Student: The target is a cupin domain-containing protein from Leptospira.

Target sequence: MKLKSKEYLFEKDYGVWATRINNLFSELNQAPFEMAITKISCGETIKKHNHDESEIFILFQGSRLSASINNQTLVLNNGDMIYTDPHEFHEFTNNETEECILFSIWWKQT

Starting minibinder: MSFEELMDLLESDDGFSYALRAAIRIIYRQYEKHGPGVDDEEFLRWLELMYELFVDFLDYYGRRAFRSEDGRRARRRLRRRR

Co-folded model of the target and the binder:
Amino acid sequence: MKLKSKEYLFEKDYGVWATRINNLFSELNQAPFEMAITKISCGETIKKHNHDESEIFILFQGSRLSASINNQTLVLNNGDMIYTDPHEFHEFTNNETEECILFSIWWKQT
Amino acid sequence: MSFEELMDLLESDDGFSYALRAAIRIIYRQYEKHGPGVDDEEFLRWLELMYELFVDFLDYYGRRAFRSEDGRRARRRLRRRR
């Protein structure tokens, strides 16, 4: 099955603009994972938070995105991926002029 | 489509294909290990949807930015010394 691009509604989420993909596609209503696209402009931060889901983040656009996972810092470049276990605190800051587009997938471990 | 066929579709040498393959493997292993009663075909259909949406978003958001002049300059600056 092939899905075409749709007009995406972005909403403020953790201090940045995000779209929650599962809300846009009824085909994903019962999927065991959720996805989002998040836009992080120059100087913006996805506010530090945690949750009981595992999460994967992939940097679609931008470079040198600063990430903090349980207070340990690392840098994401275009195409990089990180994985967070349940309850790990995570925060992302874009200190570069180019906008970052972060793709994320999260799910509950059973 | 089988899980191995899906992974074969993702055999590209670019960083996005690598990242997506890693993500799919992690999710698949979690459900194989912890998801009794989930039908394999239904689960693989959801992974196929994830793949299709990923490609669609990459085509819309990532490929334009990846080919930008700033992206090329950043890669040159990150070249490692031996």
């Amino acid at each position: 099955m092939k899905l075409k691009s749709k007009e995406y509604l972005f909403e403020k989420d953790y201090g940045v603009w995000a779209t929650r993909i599962n809300n846009l596609f009824s085909e994903l209503n019962q999927a065991p994972f959720e996805m989002a696209i998040t836009k992080i402009s120059c100087g913006e931060t996805i506010k530090k938070h945690n949750h009981d889901e595992s999460e994967i983040f992939i940097l679609f656009q931008g470079s040198r995105l600063s990430a903090s996972i349980n207070n340990q810092t690392l840098v994401l470049n275009n195409g990089d991926m990180i994985y967070t276990d349940p309850h790990e605190f995570h925060e992302f800051t874009n200190n570069e002029t180019e906008e970052c587009i972060l793709f994320s997938i999260w799910w509950k471990q059973t | 489509m089988s899980f191995e066929e899906l992974m074969d579709l993702l055999e590209s040498d670019d960083g996005f294909s690598y990242a997506l393959r890693a993500a799919i493997r992690i999710i698949y292993r979690q459900y194989e290990k912890h998801g009794p009663g989930v039908d394999d075909e239904e689960f693989l259909r959801w992974l196929e949807l994830m793949y299709e949406l990923f490609v669609d978003f990459l085509d819309y958001y990532g490929r334009r930015a990846f080919r930008s002049e700033d992206g090329r300059r950043a890669r040159r600056r990150l070249r490692r010394r031996r």

Tutor: All structures and binding effects here are predictions, not measurements, and may be mistaken.

Student: Would changing the binder with Gln30Asp, Trp46Ser and Leu58Ala disrupt binding?

Tutor: No, predicted binding looks undisturbed, and the baseline stays. In binder helix 3, Ser46 keeps target Ala31 and Phe33 but loses target Gln30 and Pro32. Binder Asp30 loses Trp107 on the target, and the pose shifts. The contacts don't explain why these losses are tolerated.

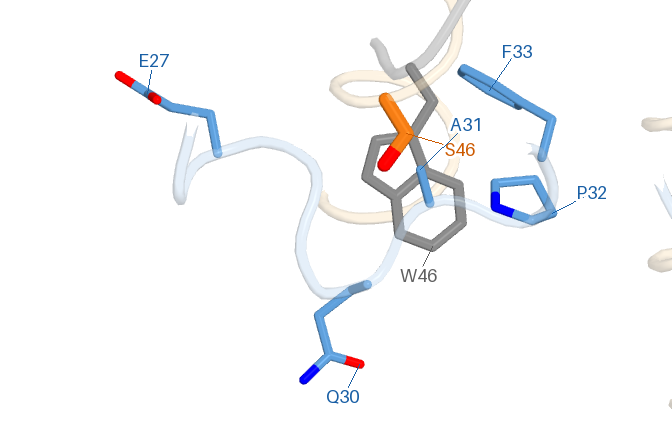
Trp46Ser near target Ala31, Pro32 and Phe33, with the old side chain gray, the new orange and target residues blue. Each close-up shows one of several predicted models, with close polar atoms joined by dashes; the text follows the consensus of the predictions, so the two can differ.

Student: Is it true that Gln30Asp, Phe54Val and Arg82Gln would leave binding unaffected?

Tutor: No, predicted binding rises, making this the baseline. In a shifted pose, Asp30 in helix 2 gains a hydrogen bond to target Trp107, whose ring NH suits a carboxylate. That may help, though no change is isolated. Val54 keeps target Phe60 and Phe103, while position 82 makes no lasting contact.

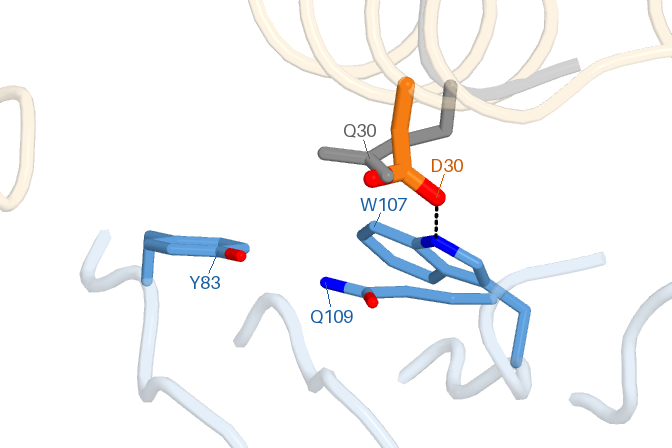
Gln30Asp beside target Tyr83, Trp107 and Gln109.

Student: Are Ile26Val, Ala65Ser and Phe66Glu expected to enhance or reduce affinity?

Tutor: Expected to do neither, so the baseline stands. The shorter Val26 loses target Trp107, and loop position 66 leaves target Phe60 and Gln61. Binder Tyr61 gains a hydrogen bond to target Gln61, perhaps compensating.

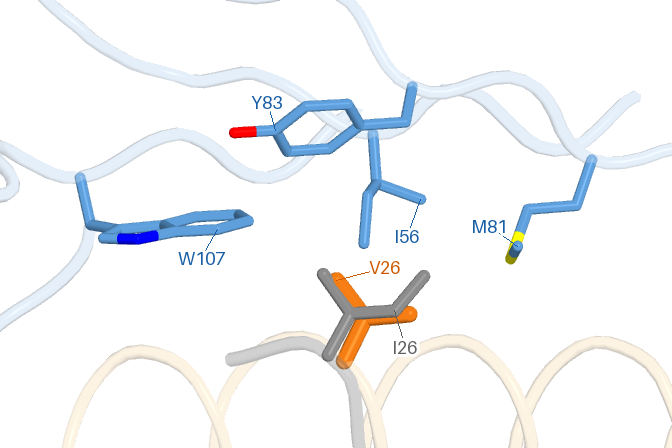
Ile26Val with target Ile56, Tyr83 and Trp107.

Student: Is the Phe43Glu, Tyr61Thr and Glu69Lys variant stronger or weaker than the baseline?

Tutor: Much weaker in the prediction, with no reliable bound arrangement. In the baseline, Phe43 rests against target Pro32 and Tyr61 against target Tyr8, while Glu69 has no stable partner. Removing both rings may cost too much packing.

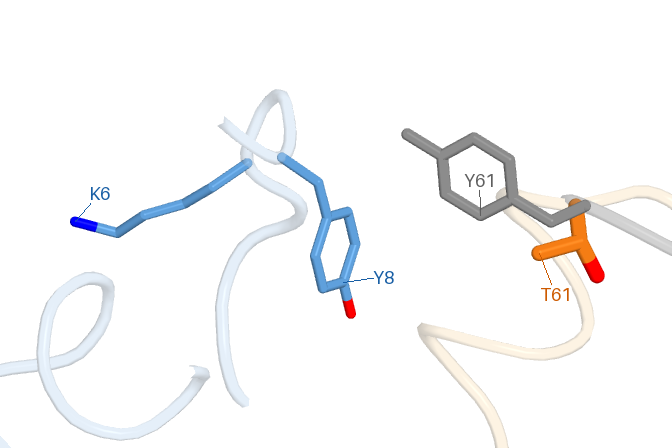
Tyr61Thr near target Lys6 and Tyr8.

Student: Would Asp59Asn, Tyr60Met and Leu78Phe disrupt binding?

Tutor: No, modelled binding is about the same, and the changes aren't kept. Met60 retains target Tyr8 but loses Lys4 and the hydrogen bond to Glu7, suggesting these are dispensable. Loop position 78 trades target Met81 for Ile69 and Leu74, and Asn59 holds no contact.

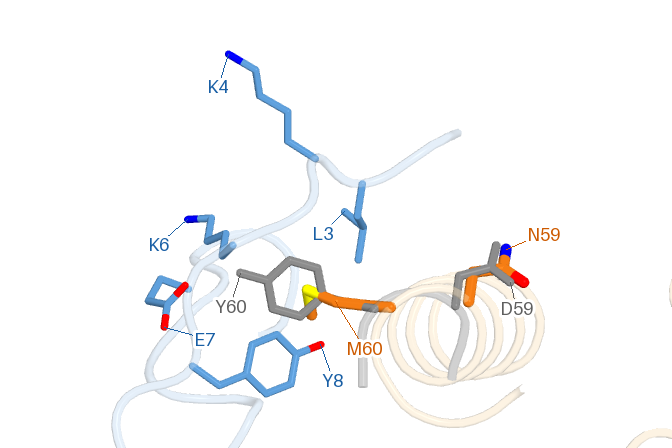
Tyr60Met and Asp59Asn near target Lys4, Glu7 and Tyr8.

Student: Would Ala22Leu, Ile26Leu, Met50Glu and Arg79Met leave binding unaffected?

Tutor: No, predicted binding drops. Met50 in helix 3 lies against target Phe33, Met35 and Ile105. Glutamate hydrogen-bonds to target Asn22 but brings charge into a greasy patch, probably at a cost. Leu26 also loses target Ile56 and Tyr83, and Met79 cannot keep the salt bridge to target Glu88.

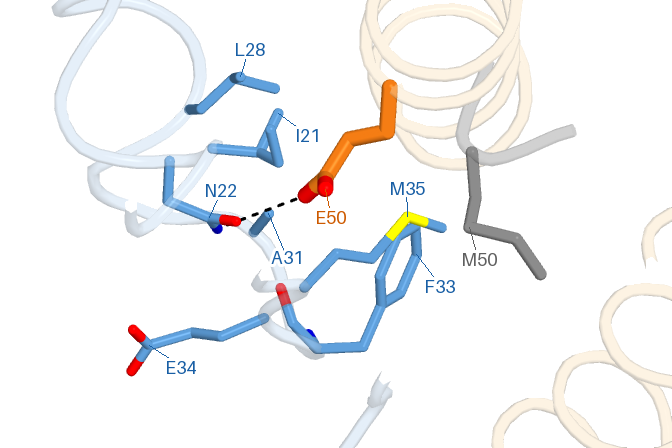
Met50Glu among target Asn22, Leu28, Phe33 and Met35.

Student: Are Ala23Leu, Gly35Glu and Arg79Phe expected to be affinity-enhancing or affinity-reducing?

Tutor: Expected to be reducing. Phe79 loses the salt bridge but gains packing and backbone hydrogen bonds around target Met81, and Glu35 only grazes the target. Leu23 reaches target Ile105 as well as Ile56, yet binder Ala22 loses Met81. Extra bulk may crowd helix 2, though the contacts leave this unsettled.

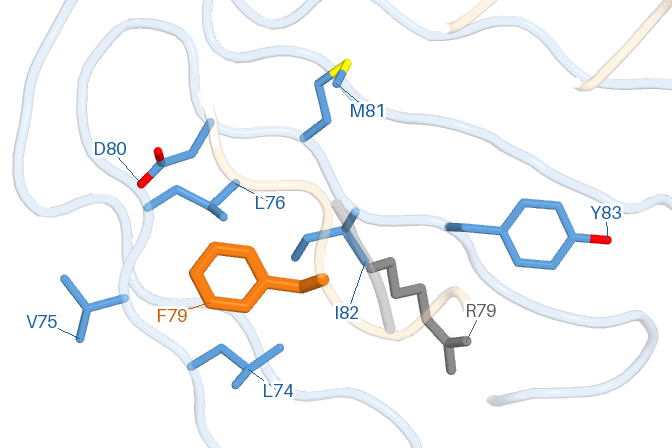
Arg79Phe beside target Leu74, Met81, Ile82 and Tyr83.

Student: Do Phe43Met, Tyr60Phe and Arg79His make a stronger binder or a weaker one?

Tutor: A stronger one, by prediction, and it becomes the baseline. Met43 preserves the nonpolar contact with target Pro32. Binder Phe60 exchanges target Lys4, Glu7 and Tyr8 for Ser5, and His79 lets go of the target. These contacts don't account for the gain.

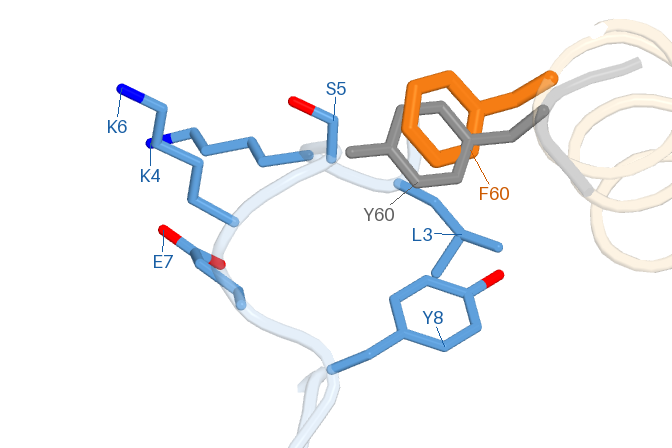
Tyr60Phe near target Lys4, Ser5, Glu7 and Tyr8.

Student: Would Phe16Glu, Met50Leu and Leu58Ala disrupt binding?

Tutor: Yes, predicted binding weakens. Phe16 in helix 2 covers target Ile58, Phe60 and Gly79, a largely nonpolar surface that glutamate abandons. Ala58 scarcely reaches target Phe60, while Leu50 keeps methionine's partners. Uncovering the target around Phe60 is a plausible cause.

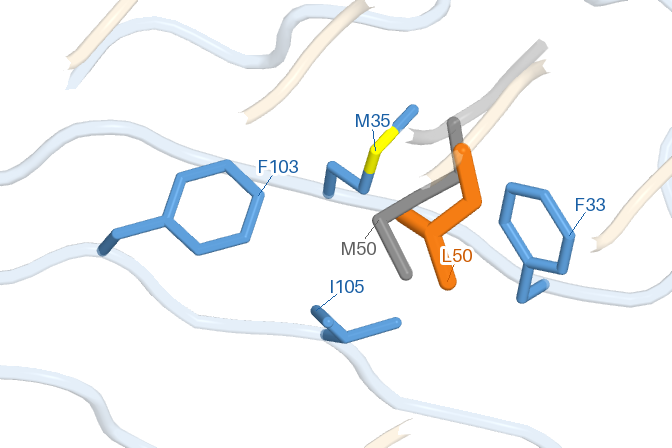
Met50Leu against target Phe33, Met35 and Ile105.

Student: Is it true that Trp46Ser, Asp56Glu and Leu58Ala would leave binding unaffected?

Tutor: No, computed binding falls. Trp46 now spans a target loop from Glu27 to Phe33, where serine keeps only Ala31 and Phe33. Ala58 loosens from target Phe60, and position 56 remains marginal. Trp46Ser and Leu58Ala are tolerated in the first variant, so any cost seems to depend on the surrounding sequence.

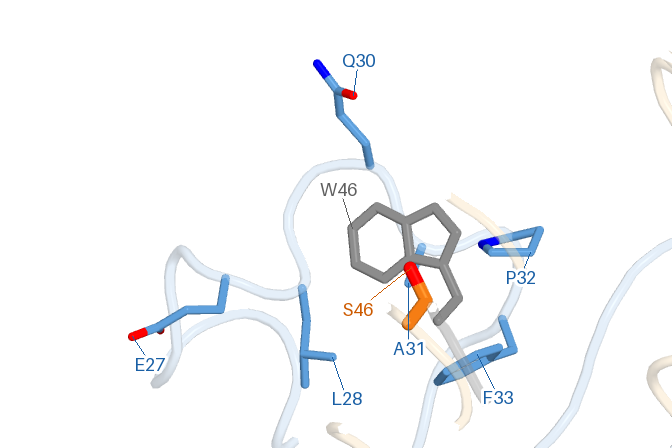
Trp46Ser beside target Leu28, Ala31, Pro32 and Phe33.

Student: Should we expect Ala22Tyr, Met50Arg, Asp56Ala and Phe66Tyr to enhance or reduce affinity?

Tutor: Expect a large reduction, with no dependable pose to inspect. Arginine puts charge where Met50 meets hydrophobic side chains, and tyrosine adds bulk where Ala22 meets target Met81. Either could be responsible.

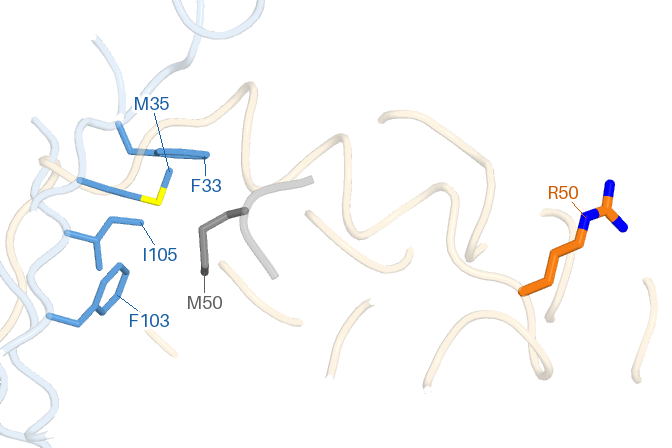
Met50Arg laid onto the baseline pose, near target Phe33, Met35 and Ile105.

Student: Which describes the Ser17Leu, Asp59Glu and Tyr61Phe variant, stronger or weaker?

Tutor: Predicted to be stronger, so all three carry forward. Tyr61 in helix 3 touches target Ile101, and Phe61 adds target Tyr8 and Ile37. Shedding the hydroxyl may suit that nonpolar surface. Positions 17 and 59 stay unengaged, but the pose shifts, bringing binder Phe16 and Leu20 onto target Phe103.

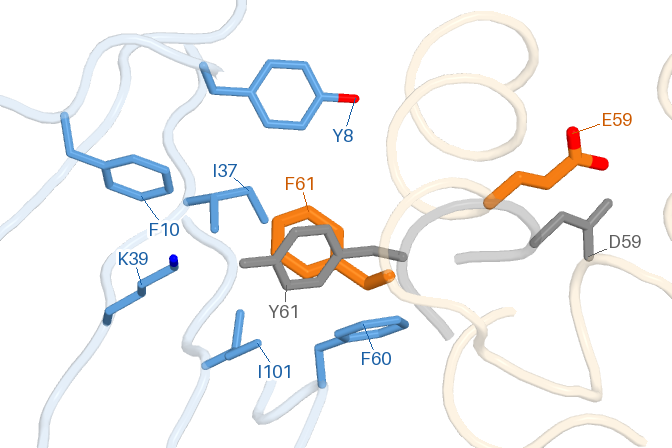
Tyr61Phe and Asp59Glu with target Tyr8, Ile37 and Ile101.

Student: Would His34Tyr, Leu49Asn and Leu53Ala disrupt binding?

Tutor: Yes, modelled binding declines. Both helix 3 leucines lean on target Leu28, and neither replacement does. Ala53 keeps target Phe25, and Asn49 hydrogen-bonds to the backbone of target Glu27. Tyr34 swaps a hydrogen bond with target Gln109 for a backbone one to Thr110. The new bonds apparently don't repay the lost packing.

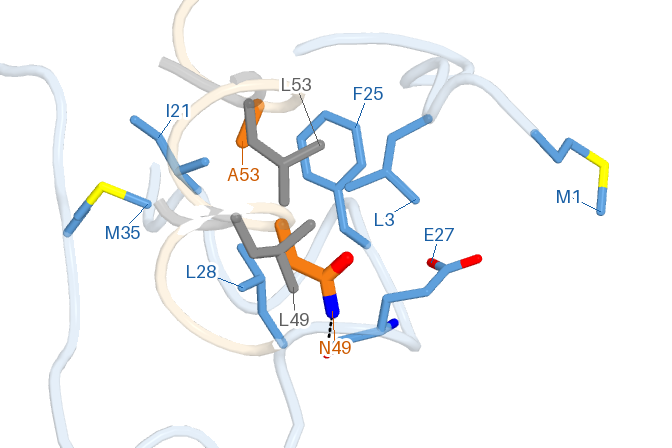
Leu53Ala and Leu49Asn near target Phe25, Glu27 and Leu28.

Student: Would binding be unaffected by Ala23Tyr, Met50Leu and Phe61Leu?

Tutor: No, predicted binding drops sharply, and the binder can't be placed with confidence. Ala23 sits against target Ile56, where tyrosine may not fit, echoing the Ala23Leu variant. Losing the Phe61 ring or branching position 50 could also contribute.

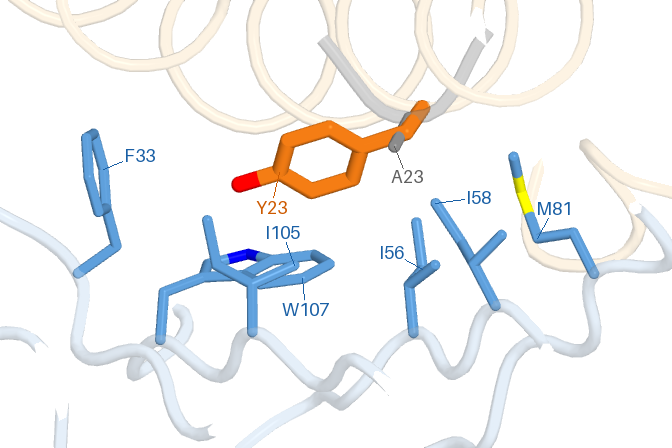
Ala23Tyr among target Ile56, Ile58, Ile105 and Trp107.

Student: Are His34Tyr, Met50Asp, Asp56Ile and Phe57Ile expected to enhance or reduce affinity?

Tutor: Expected to reduce it greatly, with no convincing complex. Phe57 in helix 3 fills a broad target patch including Ile21, Leu24, Phe25 and Ile37, which isoleucine may underfill. Position 50 is also charged again, and the effects can't be separated.

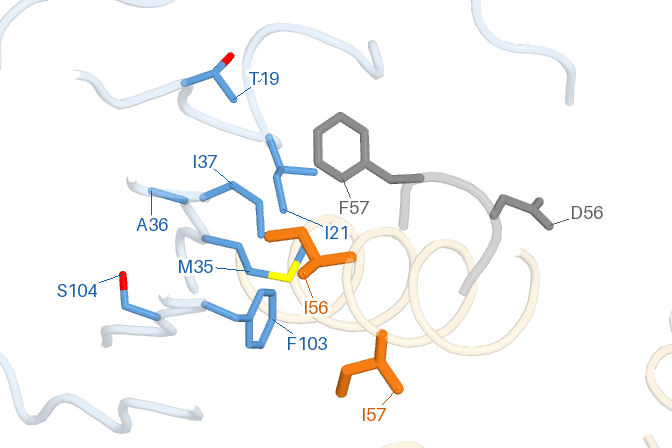
Phe57Ile and Asp56Ile laid onto the baseline pose, near target Ile21, Met35 and Ile37.

Student: Is the Gly15Lys, His34Tyr, Met50Ala and Asp56Glu variant stronger or weaker than the baseline?

Tutor: Stronger in the prediction, and it is kept. Ala50 loses target Ile105 but retains Phe33 and Met35, suggesting that staying nonpolar matters more here than size. Glu56 now reaches target Phe25, Tyr34 makes its backbone hydrogen bond to target Thr110, and Lys15 only brushes the surface. No single change can take the credit.

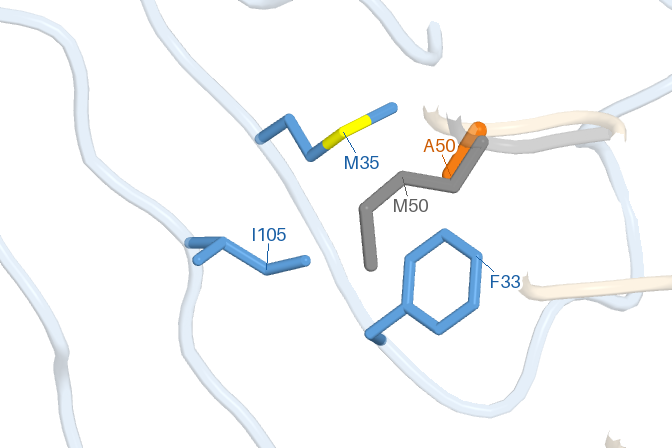
Met50Ala beside target Phe33, Met35 and Ile105.

Student: Which design is best overall?

Tutor: That one, predicted to bind far better than the start. It carries Gly15Lys, Ser17Leu, Gln30Asp, His34Tyr, Phe43Met, Met50Ala, Phe54Val, Asp56Glu, Asp59Glu, Tyr60Phe, Tyr61Phe, Arg79His and Arg82Gln.

Final sequence: MSFEELMDLLESDDKFLYALRAAIRIIYRDYEKYGPGVDDEEMLRWLELAYELVVEFLEFFGRRAFRSEDGRRARRRLHRRQ

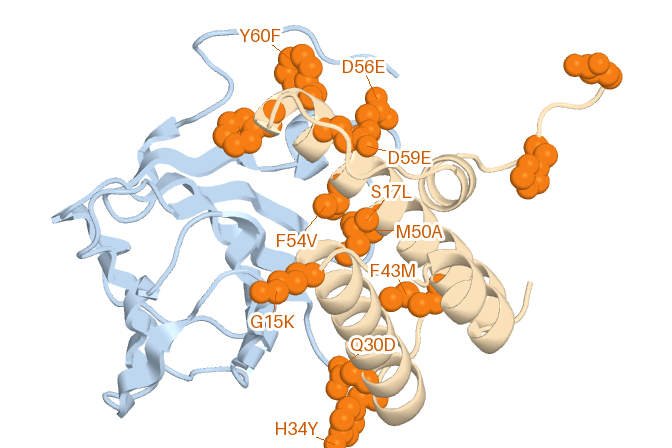
The final complex, with the target pale blue, the binder pale orange and side chains differing from the start as orange spheres.

Student: What does this target want from a binder?

Tutor: The predictions favor two helices laying nonpolar side chains across the target's hydrophobic strands and nearby loops. Since the changes come in groups, each preference is an inference.

On binder helix 2, they favor aromatic Phe16 against target Ile58, Phe60 and Phe103, small Ala23 against target Ile56, and aliphatic residues at 26 and 27. Asp30 supplies a hydrogen-bond acceptor for target Trp107 and Gln109.

On helix 3, they favor Trp46 over the target loop around Pro32, leucines at 49 and 53 against target Leu28, and phenylalanines at 57 and 61 by target Ile37 and Ile101. Compact nonpolar residues suffice at 50 and 54.

They argue against charge at binder positions 16 and 50, bulk at 23, and trading hydrophobic packing for scattered hydrogen bonds.